# Designing a nanobody against a DUF177 domain-containing protein

The target is a DUF177 domain-containing protein from Myxococcia, possibly one domain of a longer chain: MDHRFVIDVHEVPTHEGSWVFPIPQEWGRGAFEGCEVEALEEPGELEVRVTKTGEGYLVEGRVRLTVAATCVRCLQPVPLEIDAPIAALYVPGPAGEPAGAGDDEAGEDEEPRPDDGPEVEHFQDHRLVLDSYVRDTVLLEVPMNPRCAVECRLPERPRGAS

The starting binder is a nanobody, numbered sequentially along the chain as shown: QVQLQESGGGLVQPGGSLRLSCAASGRTFRTGILGWFRQAPGKGREFVASIGGAGDLPDYTDSVKGRFTISRDNAKNTMYLQMNNLKPEDTATYYCARGRPGQNLHTVDGYDHWGQGTQVTVSS

Backbone model:
């Protein structure tokens, strides 16, 4: 699998760095496959700042992307402008292994750490791979019941930031 | 084919202000990341500020935060650097540059096109 949003941690030699990635339609077609969301032709933009903190990297930034969701009333596509902050702490270790698993609470490990800190992600091979995090951020911004803005007419795309 | 041209440099007293402009031309520059670097005599080229294609998230080196403001006017393909409360250590040749998507914008290697530079001298 070729990942699109990859940062080599050797590119963060002192304290921090900044990156801007386009989010092309073809990435979204793969990322949202099997979801009720469709990537549109206009590319999005991922802006990130990475700060080294201890053994990990704090990734902060913003995802901007327009997607189409299906209106639950008329079943027509509804353009949704996504403009969401991101914040995650990337720590070394195998993907999918929960950080701090088994940390003293009585035998209940299903919900390891919904705490106040930033989301924790994992990285290997000196590479911060943001693709899954970006995908999940976009999908979390889609309403459970998307609707046309007014009376099931397709709204013009909102002009959030100009 | 991208061309970048800086203007607005000059001689100014400490505490003064200057506004640099960077005019961009070429078909591939309609959207893109832009940045300012500076080079003092005897030193390497240093990151000053950058701004993304949407223009909403400027970034600055620590020594200029609160004093310098980067902005862009995409209709004119022009980027600006407003420099206030200038200090002698701000004396340098200032370059505008186009950033490479997916590269670290704090480094020279994160940019693929450079202007010819404009001199800023802060002297009493």
């Amino acid at each position: 699998m070729d990942h699109r949003f990859v940062i080599d941690v050797h590119e963060v030699p002192t304290h921090e760095g900044s990156w801007v990635f386009p989010i092309p339609q073809e990435w979204g077609r793969g990322a949202f496959e099997g979801c009720e969301v469709e990537a549109l032709e206009e590319p999005g933009e991922l802006e990130v700042r990475v700060t080294k903190t201890g053994e990990g990297y704090l990734v902060e930034g913003r995802v901007r992307l327009t997607v189409a969701a299906t209106c639950v009333r008329c079943l027509q596509p509804v353009p949704l402008e996504i403009d969401a902050p991101i914040a995650a702490l990337y720590v070394p270790g195998p993907a999918g292994e929960p950080a701090g698993a088994g940390d003293d609470e009585a035998g209940e490990d299903e919900e390891p750490r919904p705490d106040d800190g930033p989301e924790v992600e994992h990285f290997q091979d000196h590479r911060l791979v943001l693709d899954s995090y970006v995908r999940d951020t976009v999908l979390l911004e889609v309403p459970m019941n998307p609707r046309c803005a007014v009376e099931c007419r397709l709204p013009e795309r909102p002009r959030g930031a100009s | 084919q991208v061309q970048l041209q800086e203007s607005g440099g000059g001689l100014v007293q400490p505490g003064g202000s200057l506004r640099l402009s960077c005019a961009a031309s070429g078909r591939t520059f309609r959207t893109g990341i832009l940045g300012w670097f500076r080079q003092a005599p005897g030193k390497g080229r240093e990151f000053v500020a950058s701004i993304g294609g949407a223009g909403d998230l400027p970034d600055y080196t620590d020594s200029v935060k609160g004093r310098f403001t980067i902005s862009r006017d995409n209709a004119k393909n022009t980027m600006y650097l407003q420099m206030n409360n200038l200090k002698p250590e701000d004396t340098a040749t200032y370059y505008c540059a186009r950033g490479r998507p997916g590269q670290n914008l704090h480094t020279v290697d994160g940019y693929d096109h450079w202007g010819q530079g404009t001199q800023v001298t802060v002297s009493s």

Every structure here, and every rise, fall or absence of change in affinity, is a computed estimate and not a laboratory measurement.

## 1. D to W at position 59

The first candidate carries one substitution in CDR2, D to W at position 59. Its predicted affinity is lower than the starting design's, so the start remains the template. In the template, D59 forms a salt bridge with the target's R49 and a hydrogen bond with its S18, despite sitting near the like-charged E16. W59 only lies against E16 and R49. A likely reason for the drop is that tryptophan has no charge to pair with R49.

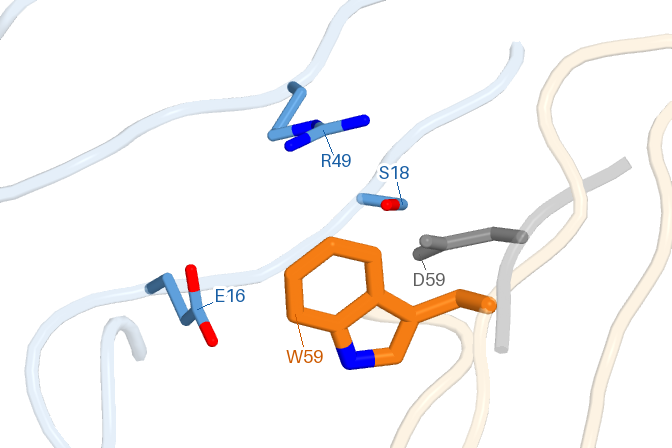
D to W at position 59, with the old side chain gray, the new one orange and the target's E16, S18 and R49 blue. The close-ups each come from a single predicted structure, whose polar contacts are dashed; the text goes by what most predictions agree on, which may be fewer bonds.

## 2. H to N at position 106

Now we move to CDR3, with H to N at position 106. Predicted affinity is much lower, and the template stands. H106 rests against the target's E16 and G17 and hydrogen-bonds to S18. With N106, the model can't place the binder with any confidence, so there are no new contacts to read. Asparagine is polar too, but smaller, and may fill this spot less well.

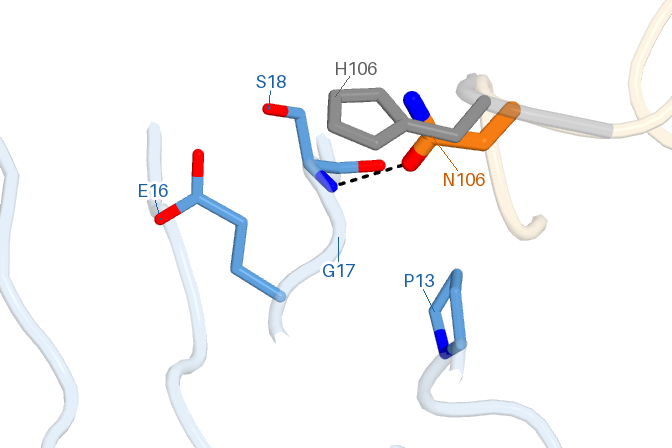
H to N at position 106, with the target's P13, E16, G17 and S18.

## 3. I to R at position 33

This candidate has I to R at position 33, in CDR1. Again predicted affinity falls by a wide margin, and the template is kept. I33 is a greasy side chain resting on the target's V20, and the arginine version yields no reliable modelled pose. The probable problem is a charged side chain replacing a hydrophobic one beside a hydrophobic neighbor.

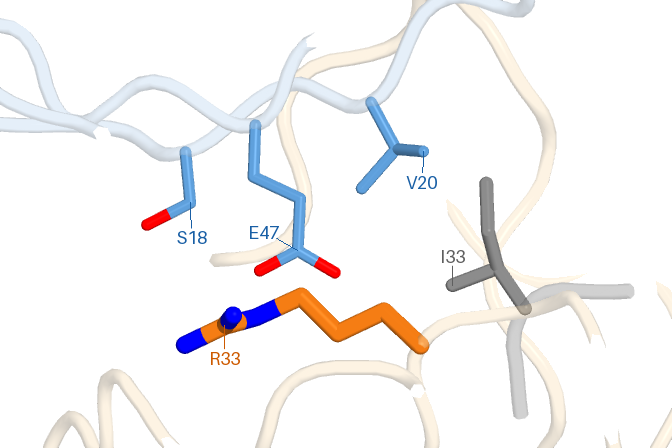
I to R at position 33, with the target's S18, V20 and E47.

## 4. Q to Y at position 103

Back in CDR3, the substitution is Q to Y at position 103. Predicted affinity is higher, and this candidate becomes the template, so Y103 is carried forward. The contacts say little about why: both side chains graze the target's S18 and W19. An aromatic ring may simply suit the neighborhood of W19 better, but that is a guess.

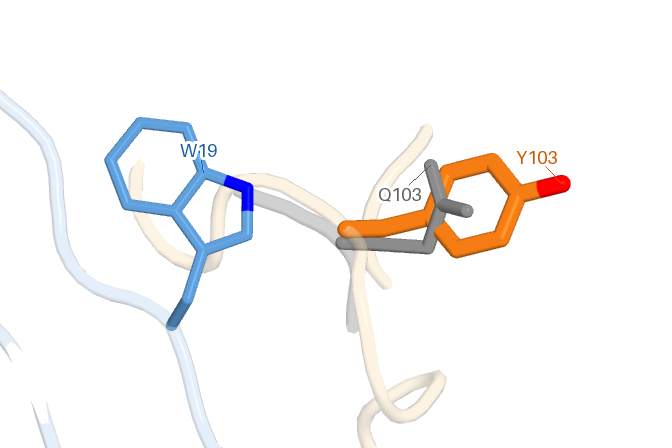
Q to Y at position 103, with the target's W19.

## 5. L to M at position 57 and G to P at position 102

Two substitutions arrive together: L to M at position 57 in CDR2, and G to P at position 102 in CDR3. The candidate's predicted affinity is far lower, and the template is unchanged. L57 lies on the target's E47 and also bonds to it through its backbone, while G102 shares a backbone-to-backbone hydrogen bond with V20. Neither contact can be followed, because the new pose is unreliable. Proline's backbone is more restricted than glycine's, which makes position 102 a suspect, but the pair was never separated.

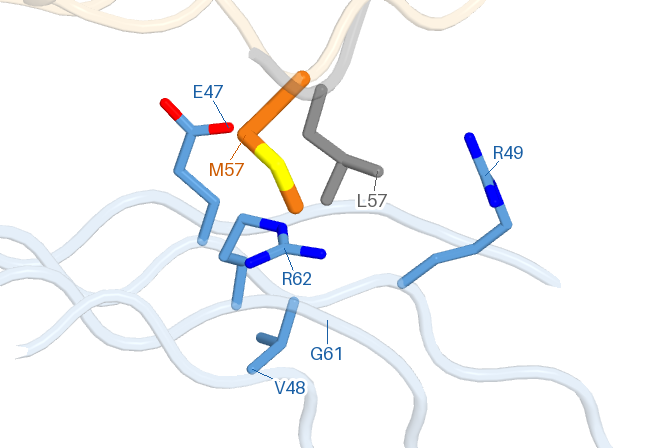
L to M at position 57, laid onto the earlier design's pose, with the target's E47, V48, R49, G61 and R62.

## 6. I to Y at position 33 and Y to R at position 103

Here we have I to Y at position 33 and Y to R at position 103. This pair gives a lower predicted affinity, so I33 and Y103 stay in the template. Y33 still covers the target's V20 and reaches S18 as well. R103 remains a light contact, now also near E11. Elsewhere the model even gains bonds, including a salt bridge from D56 to the target's R62. The contacts therefore don't explain the decline, and we can't say which substitution causes it.

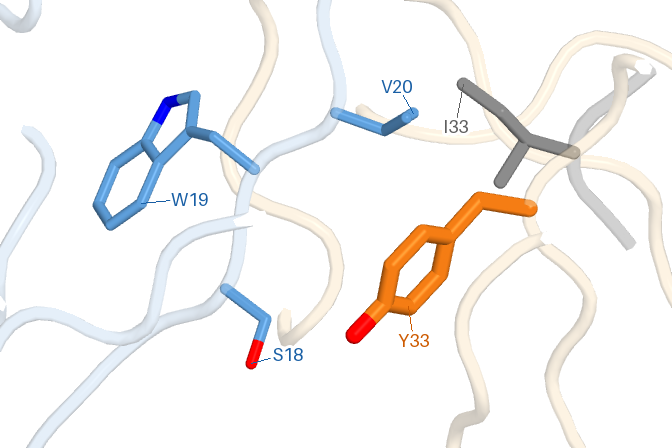
I to Y at position 33, with the target's S18, W19 and V20.

## 7. D to E at position 56

The next candidate makes a conservative swap in CDR2, D to E at position 56. Predicted affinity is about the same, and the template keeps D56. Both side chains lie against the target's R64 and form a salt bridge with it. That fits the result: the negative charge is preserved, and the extra length seems to matter little.

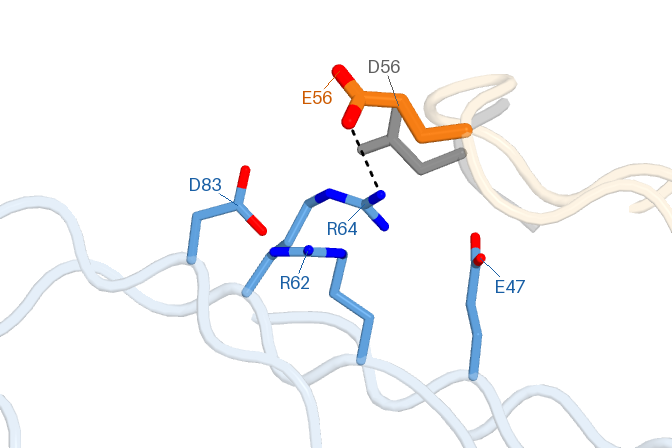
D to E at position 56, with the target's E47, R62, R64 and D83.

## 8. A to S at position 54 and N to P at position 104

This candidate combines A to S at position 54 in CDR2 with N to P at position 104 in CDR3. Its predicted affinity is much lower, and the template survives. The side chain of N104 hydrogen-bonds to the target's backbone at E11 and S18 and rests on W19; P104 keeps only W19. A54's backbone bond to E45 also goes, and S54 makes only slight contact. The whole pose shifts, and D59 loses both S18 and R49. Proline's side chain can't hydrogen-bond, a plausible part of the loss, though the two substitutions aren't tested apart.

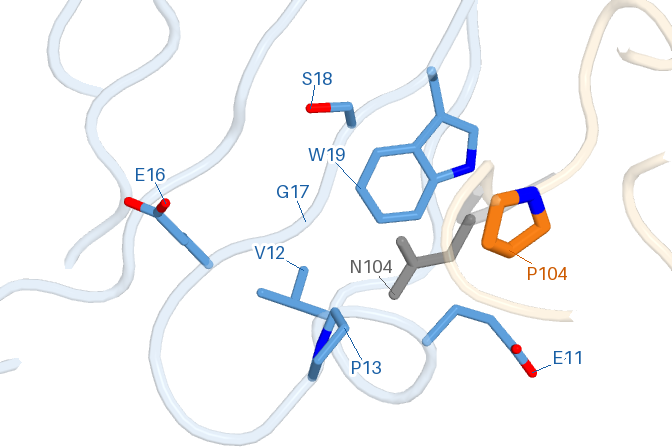
N to P at position 104, with the target's E11, V12, P13, E16, G17, S18 and W19.

## 9. G to T at position 52 and A to V at position 54

Staying in CDR2, we try G to T at position 52 with A to V at position 54. Predicted affinity barely moves, so neither is adopted. T52 adds contact with the target's V20 and a hydrogen bond to E47, where G52 made little contact. V54 lies against E45 but gives up the backbone bond A54 had there. Perhaps the gains and the loss offset each other.

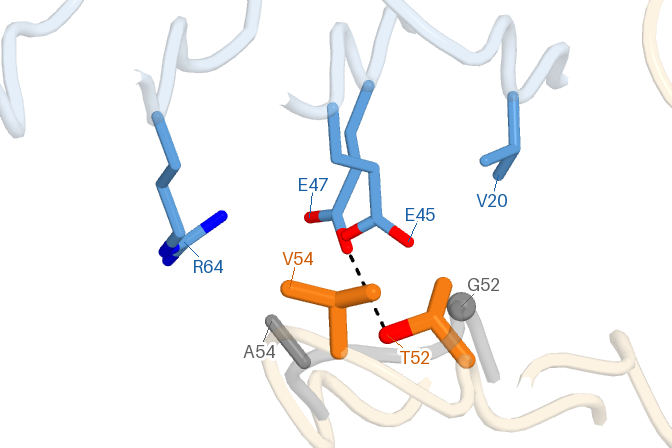
G to T at position 52 and A to V at position 54, with the target's V20, E45, E47 and R64.

## 10. L to S at position 105

In CDR3 again, the substitution is L to S at position 105. Predicted affinity drops sharply, and L105 stays. This leucine covers the target's S18, W19 and V20, and its backbone pairs with that of S18. The serine version has no dependable pose. Serine is small and polar, so it probably can't replace leucine's hydrophobic contact.

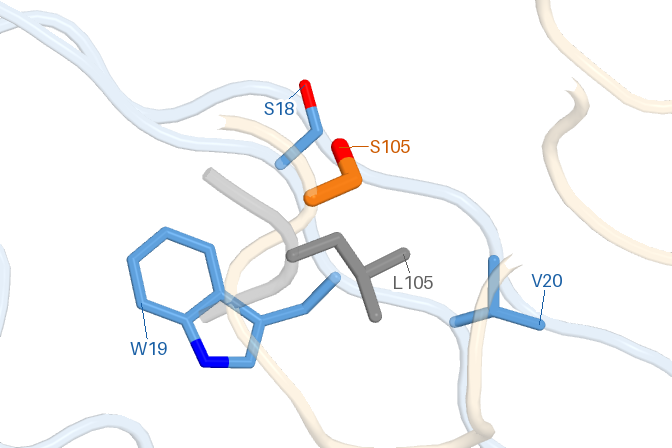
L to S at position 105, with the target's S18, W19 and V20.

## 11. G to R at position 52 and L to P at position 57

This candidate joins G to R at position 52 with L to P at position 57. The outcome is a lower predicted affinity, and the template holds. R52 looks attractive by itself, with a salt bridge to the target's E47 and contact with V20. P57, however, has no steady contact, where L57 had held E47. Losing that hold may outweigh the new charge pair, but the test doesn't isolate either change.

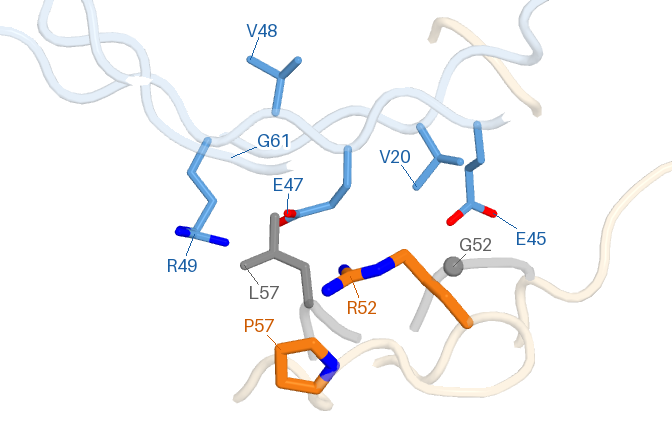
G to R at position 52 and L to P at position 57, with the target's V20, E45, E47, V48, R49 and G61.

## 12. A to R at position 54 and P to Y at position 101

Next come A to R at position 54 and P to Y at position 101. Predicted affinity is higher, and both R54 and Y101 enter the template. R54 lies along the target's R64 despite their like charges, and A54's backbone bond to E45 is lost. Y101 extends the contact P101 had with P22 to V20 and F21. The contacts alone don't settle which substitution earns the gain.

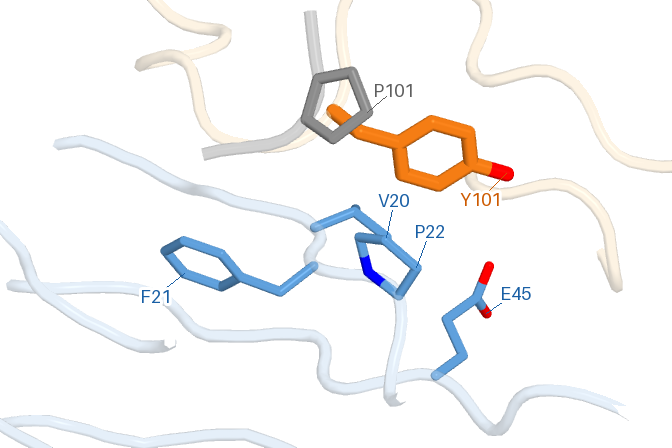
P to Y at position 101, with the target's V20, F21, P22 and E45.

## 13. P to I at position 58

A single CDR2 substitution follows, P to I at position 58. It leaves predicted affinity roughly where it was, and P58 is retained. P58 only skims the target's R49, whereas I58 forms a hydrogen bond to it through its backbone. That extra bond seems to add little by itself.

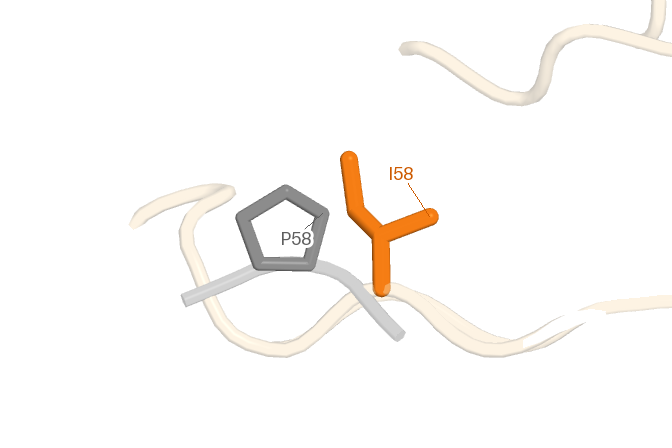
P to I at position 58, with no target residue close enough to be drawn.

## 14. L to W at position 57 and P to I at position 58

Now P to I at position 58 returns, accompanied by L to W at position 57. This time predicted affinity is higher, and both W57 and I58 join the template. L57 covered only the target's E47; W57 spreads over E47, V48, R49 and G61 and hydrogen-bonds to S18. Since I58 alone changed little, the gain probably depends on tryptophan's larger aromatic surface, though W57 isn't tried without I58.

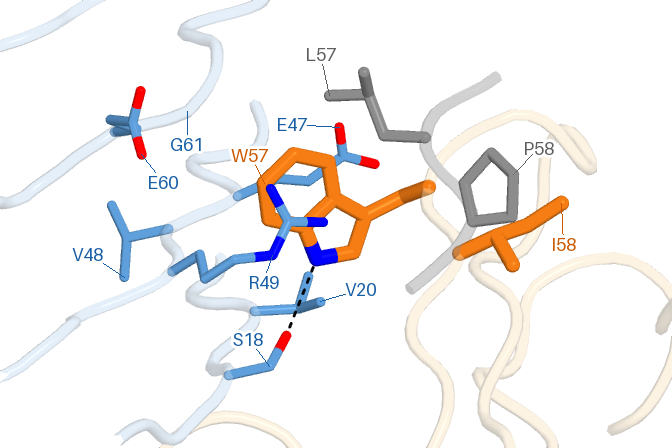
L to W at position 57 and P to I at position 58, with the target's S18, V20, E47, V48, R49, E60 and G61.

## 15. Y to E at position 101

This candidate has Y to E at position 101. Predicted affinity is about the same, and the template keeps Y101. The tyrosine touches the target's V20 and P22, while E101 touches only P22. The aromatic ring therefore seems dispensable here, which leaves its share in the earlier gain with R54 uncertain.

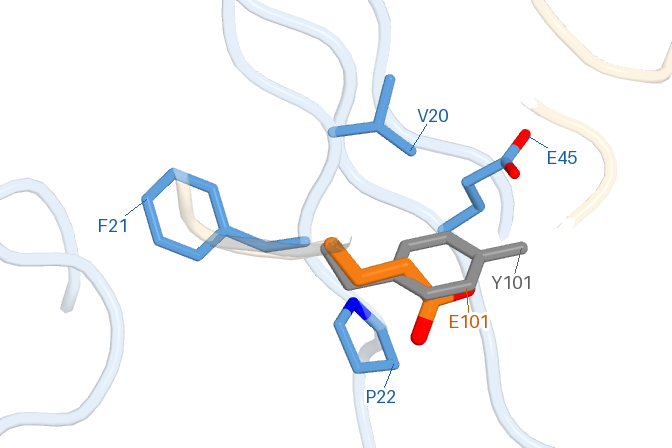
Y to E at position 101, with the target's V20, F21, P22 and E45.

## The best design

The best design overall is the candidate with W57 and I58, which also carries R54, Y101 and Y103. Its predicted affinity is far higher than the starting nanobody's: QVQLQESGGGLVQPGGSLRLSCAASGRTFRTGILGWFRQAPGKGREFVASIGGRGDWIDYTDSVKGRFTISRDNAKNTMYLQMNNLKPEDTATYYCARGRYGYNLHTVDGYDHWGQGTQVTVSS

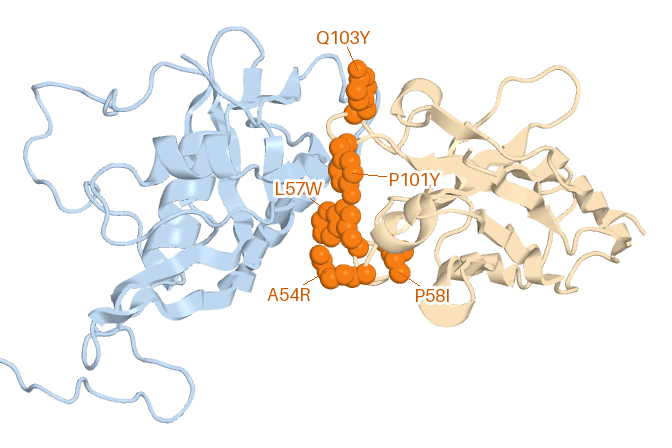
The whole final complex, with the target pale blue, the binder pale orange and the side chains that differ from the start as orange spheres.

## What this target wants from a binder

The predictions favor a hydrophobic anchor at L105, over S18, W19 and V20, and the hydrophobic I33 on V20. Serine at 105 and arginine at 33 are both costly. H106 is worth keeping beside E16 and G17, since asparagine fares badly.

Acidic side chains suit the target's arginines: D59 pairs with R49, and either D or E at 56 pairs with R64. Position 57 appears to reward a broad aromatic side chain, at least with I58 beside it. At 103, tyrosine is favored over glutamine.

Other lessons are less certain because substitutions came together. N104 and G102 make hydrogen bonds that proline may disrupt, so proline is best avoided there, and probably at 57 too. R54 is supported only alongside Y101, and position 101 itself tolerates glutamate. Finally, added contacts at 52 brought no predicted gain in either pairing, a reminder that more contacts need not mean higher predicted affinity.